# Fitting a helical minibinder to a carp CARD protein

How can a small helical protein cover an oily patch while also satisfying the charges around it? That is the problem posed by this site on a CARD domain-containing protein from Cyprinus carpio, where leucines and aromatic rings lie beside acidic and basic side chains. All structures and binding effects here are computed, not measured.

Target sequence: MASTQQSAQEFLGNGHNLLTGSHLNCDPVIEALNQCKFFKTEDLNSIESADITQDKIKIILDLVISKGEEACYKFLKILDKKR

Starting binder: SEVEALERAFERIPPSHYRANRILLIMARLLEDKAIAQGESEEEIRRIRRLIRRIERRIERILQ

Structure prediction before any mutation:
């Protein structure tokens, strides 16, 4: 990233410790993302397979980052609304 | 430190770039939540809040 602009993908990739260390309630975030059609059935299965909240957050971040910049920006807006 | 990283990002982002400043605002708000939850010092929380206000003022100017 040589430009002065910041991307949602870059923030999430570099800031994942911020989200895993927070008191984020994953359930409203998962529901909001599902309503926006972010998740396929296999994505939901991966998230639900995690036993603890921190592991769920990591799975969600990896999935959202893999879906591209627009998904990351929408995810950040959902986090802001549901925090 | 995490607040220093966000402050450095603030200095790099053009003041007129709506989306980049919006992203930074969200990250700063999440950092404030984490800092409060973790019992960080009042000085650290004030530092984060000052950064949030600076970003908010940029967004205000962009939207005017």
């Amino acid at each position: 990233m040589a430009s002065t602009q910041q991307s949602a993908q870059e923030f999430l990739g570099n800031g994942h410790n911020l989200l895993t260390g927070s008191h984020l309630n994953c359930d409203p975030v998962i529901e909001a993302l599902n309503q926006c059609k972010f998740f396929k059935t296999e994505d939901l299965n991966s998230i639900e397979s995690a036993d603890i909240t921190q592991d769920k957050i990591k799975i969600i971040l990896d999935l959202v980052i893999s879906k591209g910049e627009e998904a990351c920006y929408k995810f950040l807006k959902i986090l802001d609304k549901k925090r | 430190s995490e607040v220093e990283a966000l402050e450095r990002a603030f200095e790099r982002i053009p003041p007129s770039h709506y989306r980049a400043n919006r992203i930074l605002l969200i990250m700063a708000r999440l950092l404030e939540d984490k800092a409060i939850a973790q019992g960080e010092s009042e000085e650290e929380i004030r530092r984060i809040r000052r950064l949030i206000r600076r970003i908010e003022r940029r967004i205000e100017r962009i939207l005017q």

The binder's second helix lays I23, L24, I26, M27, L30 and L31 across a surface that includes target F11, L18 and L76. Binder R19, R29 and D33 form salt bridges with target E70, D80 and R83, respectively. Every swap is in the binder, and each variant is compared with the reference, the best design so far.

## The second helix and the hydrophobic patch

What follows from R22F and L30W? Binder R22 grazes target Y73 and D80, while L30 rests against target L18, L19 and R83.

The variant comes out far behind in the prediction, with no reliable placement on the target. Tryptophan may be too bulky for the leucine's space, though this pair alone cannot assign blame.

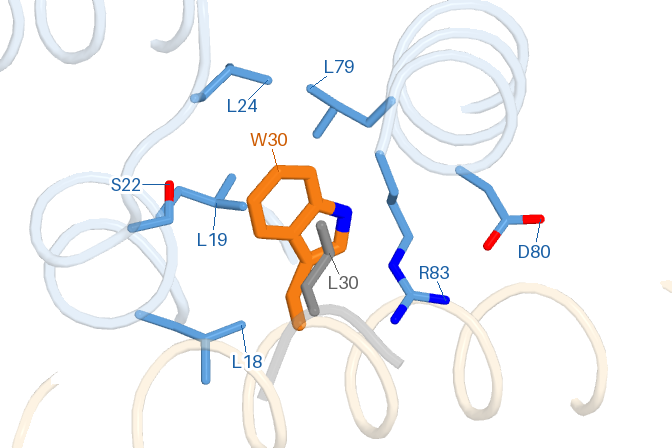
L30W near target L18, L19 and R83, with the old side chain gray, the new one orange and target residues blue. These views use one predicted model apiece and draw its polar contacts as dashes; the discussion ignores those that don't recur across predictions.

How do L24A and I26T fare? Binder L24 touches target F11, and I26 lies against target L76, K77 and D80.

The pair is predicted to be very harmful, and no dependable complex emerges. Both swaps remove hydrocarbon from the contact face, probably leaving the patch poorly covered.

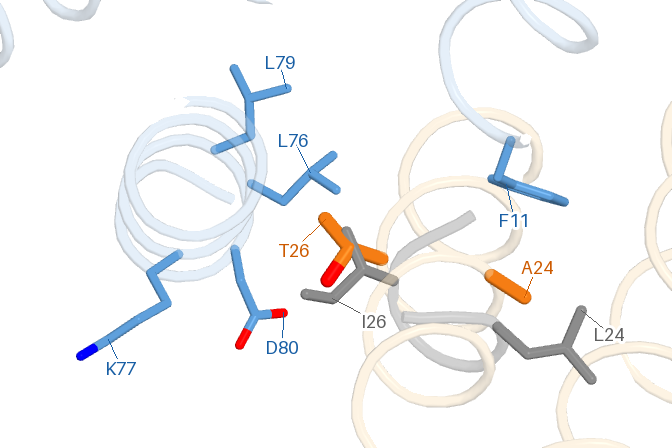
L24A and I26T with target F11, L76, K77 and D80.

What about R12F with L31R? In the first helix, R12 brushes target T4; in the second, L31 meets target L18.

This is a far poorer predicted binder, and its position is uncertain. Placing a charge against target L18 is a plausible cause, but R12F may contribute.

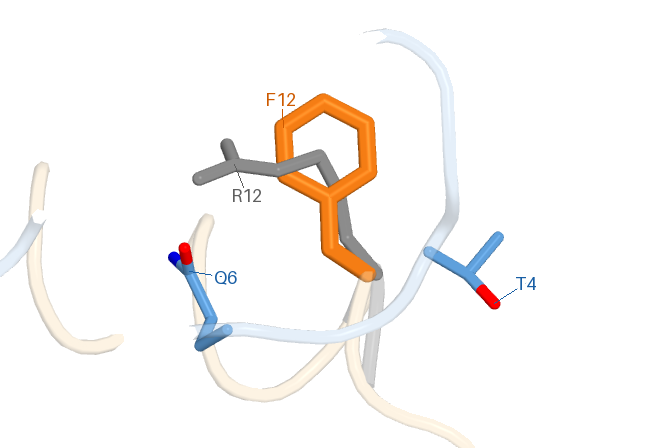
R12F near target T4 and Q6, with the variant overlaid on the reference's pose.

Where do H17S and R22F lead? Loop residue H17 has no lasting target contact, and R22 only skims target Y73 and D80.

The swaps are predicted to be harmless but bring no clear gain, so the starting design remains the reference. F22 lies against target Y73 and K77, and binder K34 gains a hydrogen bond to the backbone of target N17. Tolerance of R22F here points toward L30W as the first variant's problem.

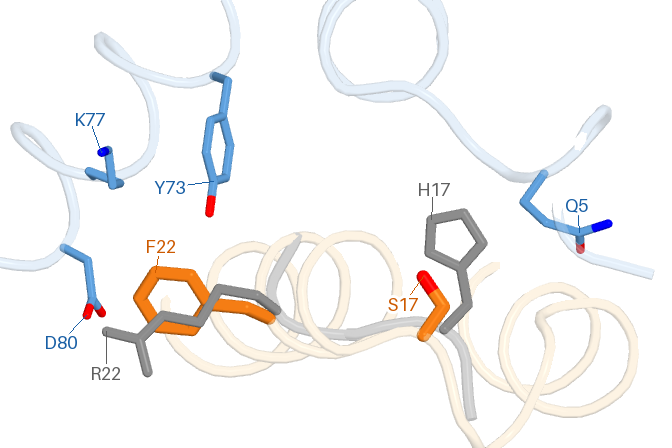
H17S and R22F with target Q5, Y73, K77 and D80.

What do M27H and R29E do? M27 contacts target F11 and L18. R29 pairs with target D80 while lying against the like-charged target R83.

The modelled interface deteriorates severely, leaving no trustworthy arrangement. Histidine may be too polar for the patch, and glutamate may be repelled by target D80; either could be responsible.

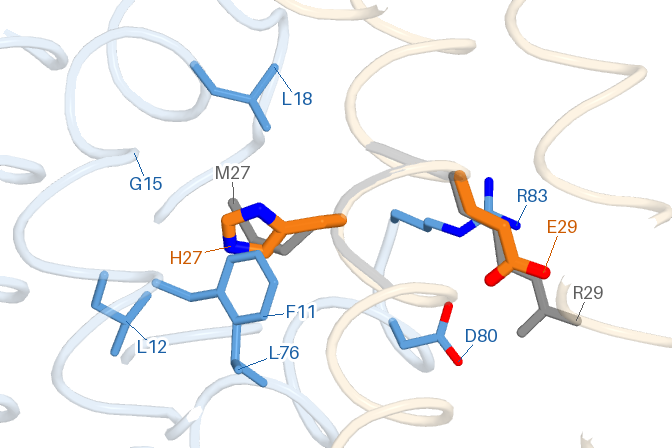
M27H and R29E near target F11, L18, D80 and R83, with the variant overlaid on the reference's pose.

How does A20P with M27F compare? A20 lightly touches target Q6, and M27 again starts against target F11 and L18.

The prediction is about level, and neither swap is kept. P20 grazes target Q5 and Q6, while F27 reaches target L12 and L76 as well as F11 and L18. A nonpolar ring seems to fit here, although its wider reach brings no evident advantage.

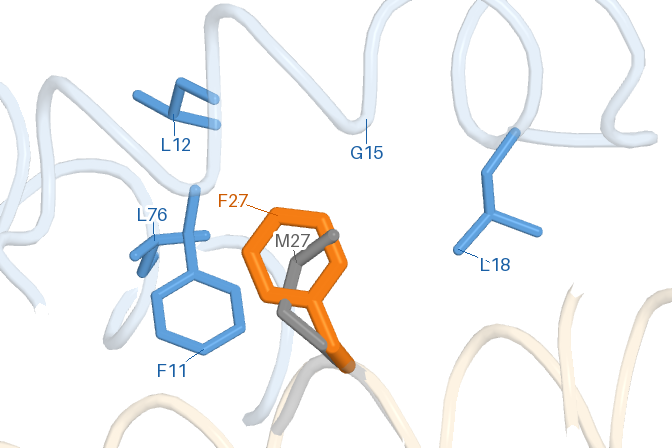
M27F among target F11, L12, L18 and L76.

## Around target Y73 and K77

What happens with R22E and E44V? R22 makes glancing contact with target Y73 and D80, while E44, in the third helix, has no steady target partner.

The variant comes out ahead in the prediction and becomes the reference. E22 lies against target Y73 and K77, hydrogen bonding to the tyrosine and forming a salt bridge with the lysine. Binder L6 now meets target F11, and K34 bonds to the backbone of target N17. Charge matching is the likeliest explanation, since V44 makes no steady contact, but the swaps are not tested separately.

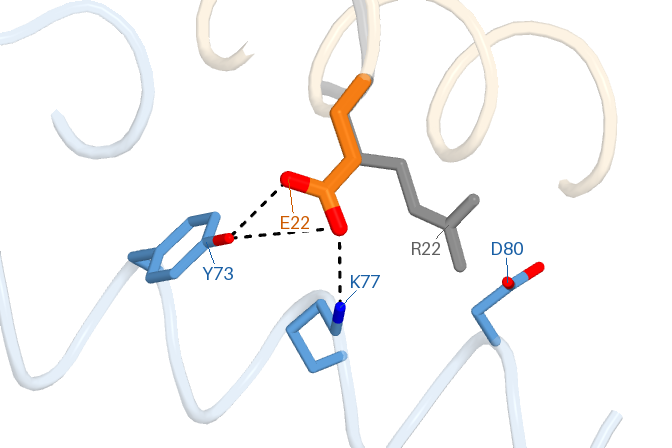
R22E beside target Y73, K77 and D80.

What is the effect of A20P and I23P? In this reference A20 has no regular contact, whereas I23 sits among target S7, A8, F11, Y73 and L76.

The modelled interface improves, and both prolines carry forward. P20 brushes target Q6 and F11, P23 keeps the isoleucine's partners except S7, and binder M27 reaches target L76. Proline often disrupts helices, but toward the start of this one its compact ring may allow a closer fit. Neither swap can claim sole credit.

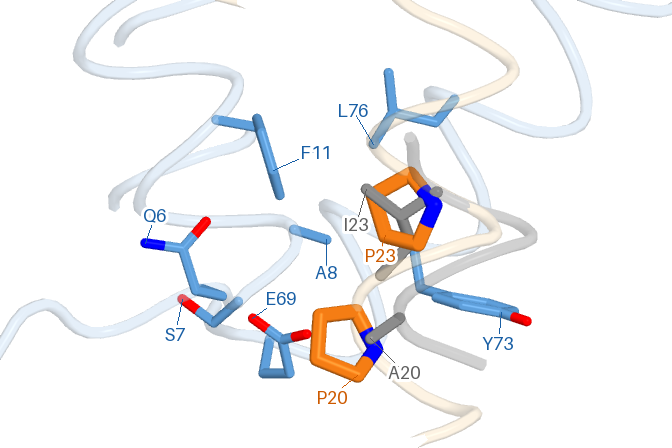
A20P and I23P with target Q6, A8, F11, Y73 and L76.

## Around target L18

How does the binder respond to E2L and L6V? E2 touches target L18 and hydrogen bonds to its backbone; L6 now just grazes the same leucine.

The result is a much poorer predicted binder. L2 still touches target L18, but its side chain cannot hydrogen bond, and V6 makes no steady contact. Binder E22 also loses its salt bridge, and K34 its contact with target G21. The first helix may therefore help position the second.

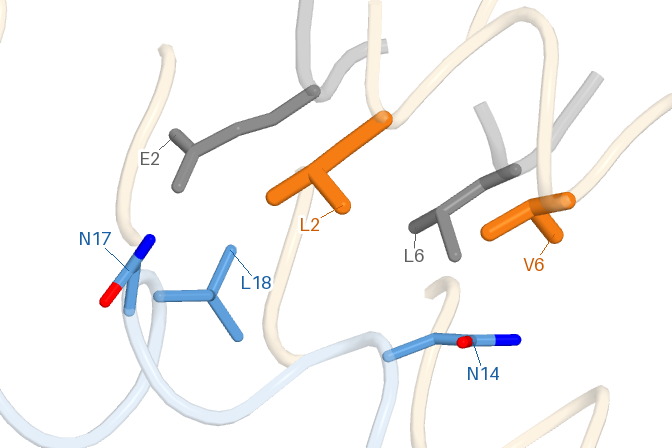
E2L and L6V near target N14, N17 and L18.

What comes of E22R with L31I? E22 bonds to target Y73 and K77, and L31 leans on target L18.

This variant falls far behind in the prediction, without a convincing docked position. Arginine would replace attraction to target K77 with repulsion. Yet the starting design docks with R22, so L31I or the swaps adopted since probably matter too.

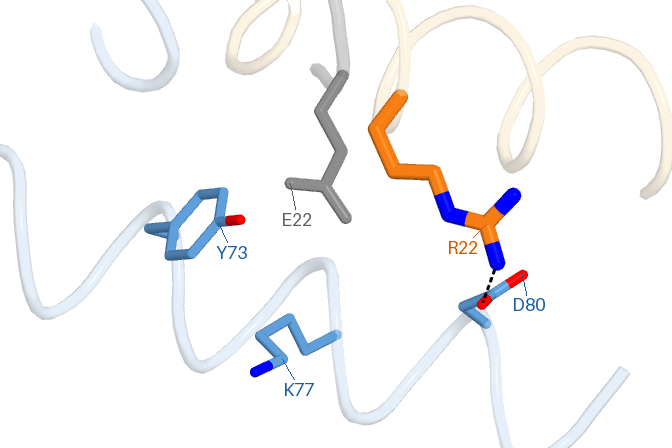
E22R beside target Y73, K77 and D80.

And if L31I comes with Q38E? L31 contacts target L18, while Q38 only just reaches target G21.

The pair is predicted to be harmful, and the reference stands. I31 still meets target L18, but E38 has no steady partner. Binder E2 loses its backbone hydrogen bond, and M27 and L30 part from target L76 and L79, respectively. Isoleucine branches nearer the backbone and may shift the helix, though the new charge could also contribute.

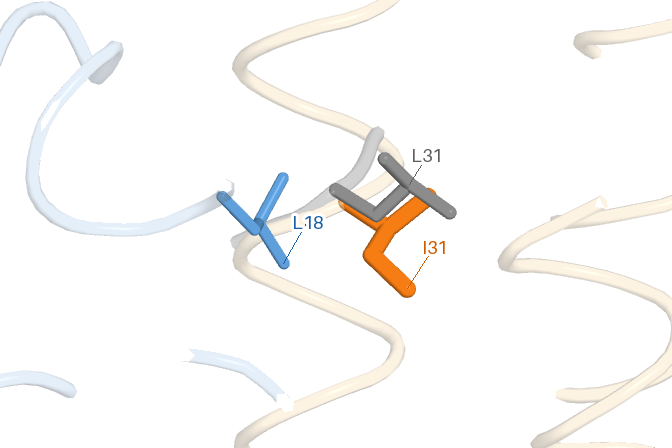
L31I next to target L18.

## Along the second helix, from end to end

What do P20Q and K34A change? P20 skims target Q6 and F11. K34 touches target L18 and G21 and bonds to the backbone of N17.

Predicted binding is essentially unchanged, and the swaps are not adopted. A34 loses the lysine's contacts, E2 its hydrogen bond and M27 its contact with target L76. Meanwhile Q20 meets target Q5 and S7, and binder I13 meets target F11. The gains may offset the losses, and K34 appears dispensable in this setting.

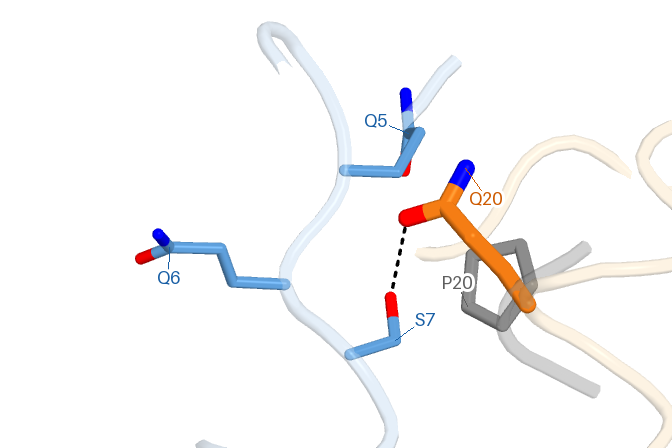
P20Q near target Q5, Q6 and S7.

Where do P23V and M27F leave the design? P23 nestles among target A8, F11, Y73 and L76, and M27 now touches target F11 and L76.

The modelled interface deteriorates. V23 keeps the same partners, F27 adds target L12 and L18, and binder I13 gains target F11. However, E2 and K34 lose their hydrogen bonds, and L30 leaves target L79. Since M27F is tolerated in an earlier variant, losing the proline may be the cost, or the phenyl ring may fit this reference less well.

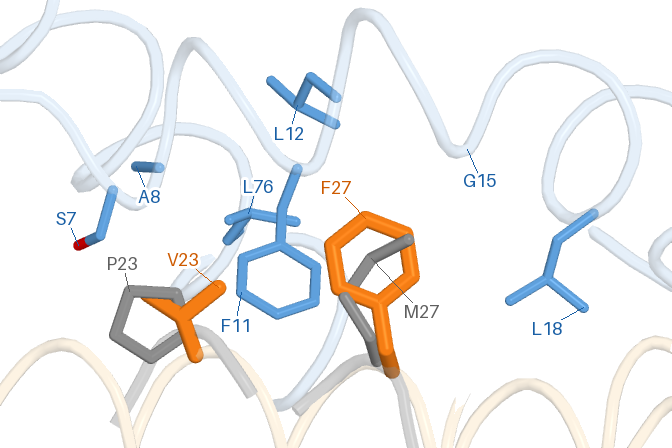
P23V and M27F with target A8, F11, L12, L18 and L76.

How do P20Y and K34T perform? P20 lies lightly against target Q6 and F11, while K34 engages target N17, L18 and G21.

Together they are predicted to be very harmful. Y20 contacts target T4 and S7, T34 contacts target S22, and binder I13 gains target F11. E2 loses its hydrogen bond, M27 leaves target L76, and P23 leaves target A8. Because K34A is tolerated, losing lysine seems an insufficient explanation; bulky tyrosine or threonine, a poor helix former, may unsettle the fit.

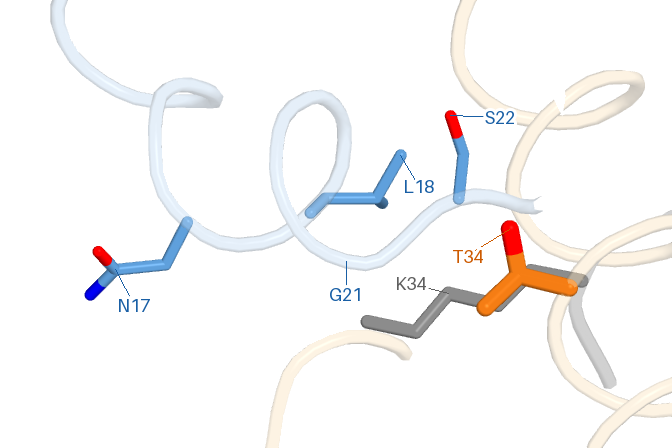
K34T near target N17, L18, G21 and S22.

What results from R12N with I26F? R12 brushes target A2, T4 and Q6, and I26 rests on target L76, K77 and D80.

The variant trails far behind in the prediction. N12 has no stable contact, and F26 keeps the isoleucine's neighbours, but E22's salt bridge and K34's hydrogen bond disappear. The ring may crowd target K77, although both variants that replace R12 fare badly, so that loss cannot be dismissed.

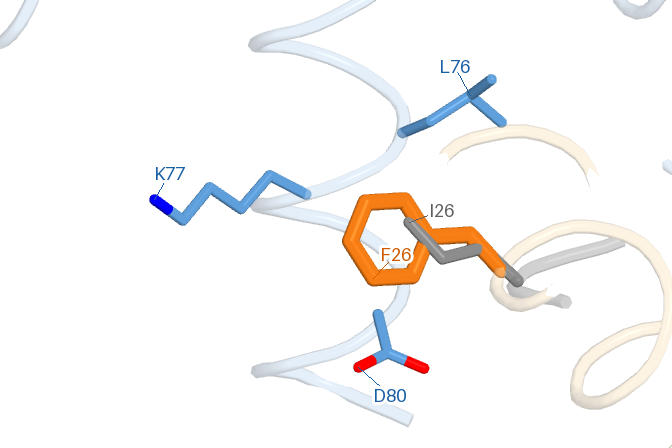
I26F against target L76, K77 and D80.

What about F10Y and A37H? Neither F10, in the first helix, nor A37, in the second, has a steady target contact in the reference.

This is a better predicted binder, and both swaps are kept. H37 lies against target H23 and hydrogen bonds to it, while Y10 still has no steady partner. Binder I13 gains target F11, and M27 loses target L76. Histidine plausibly extends the interface onto the target's loop, though an indirect effect of Y10 remains possible.

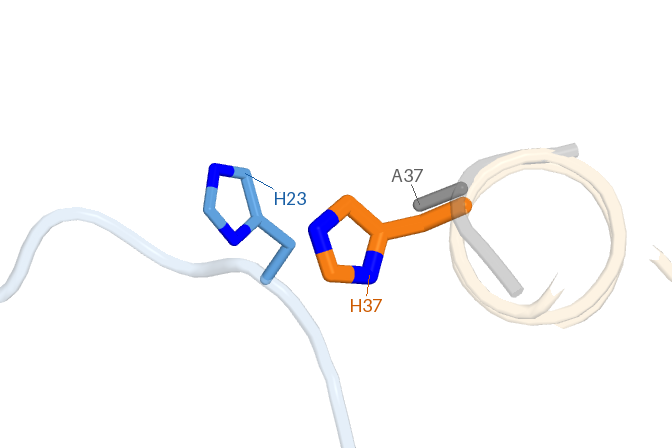
A37H beside target H23.

## The whole interface

The best design carries F10Y, A20P, R22E, I23P, A37H and E44V. It comes out far ahead of the start in the prediction, with a confidently modelled interface.

Final binder: SEVEALERAYERIPPSHYRPNEPLLIMARLLEDKAIHQGESEEVIRRIRRLIRRIERRIERILQ

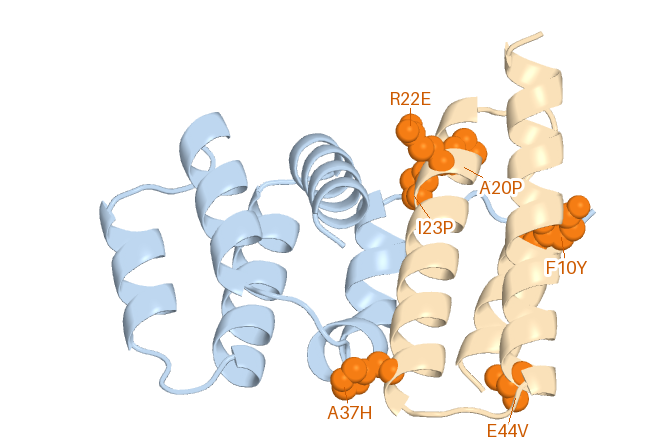
The final complex, with the target pale blue, the binder pale orange and side chains that differ from the start as orange spheres.

The predictions favor a nonpolar face of moderate-sized side chains, binder P23, L24, I26, M27, L30 and L31, covering target F11, L18, L76 and L79. Binder L6, A9 and I13 help enclose target F11.

Around that core they favor matched charges: binder R19 with target E70, E22 with K77, R29 with D80, and D33 with R83. Hydrogen bonds from binder E2 to the target L18 backbone and from H37 to target H23 complete the rim, while K34's bond appears optional.

They disfavor variants that put polar or much smaller residues in the core, large rings at binder positions 26 or 30, or beta-branched residues at 6, 23, 31 or 34. Because the swaps come in pairs, each of these cautions remains an inference.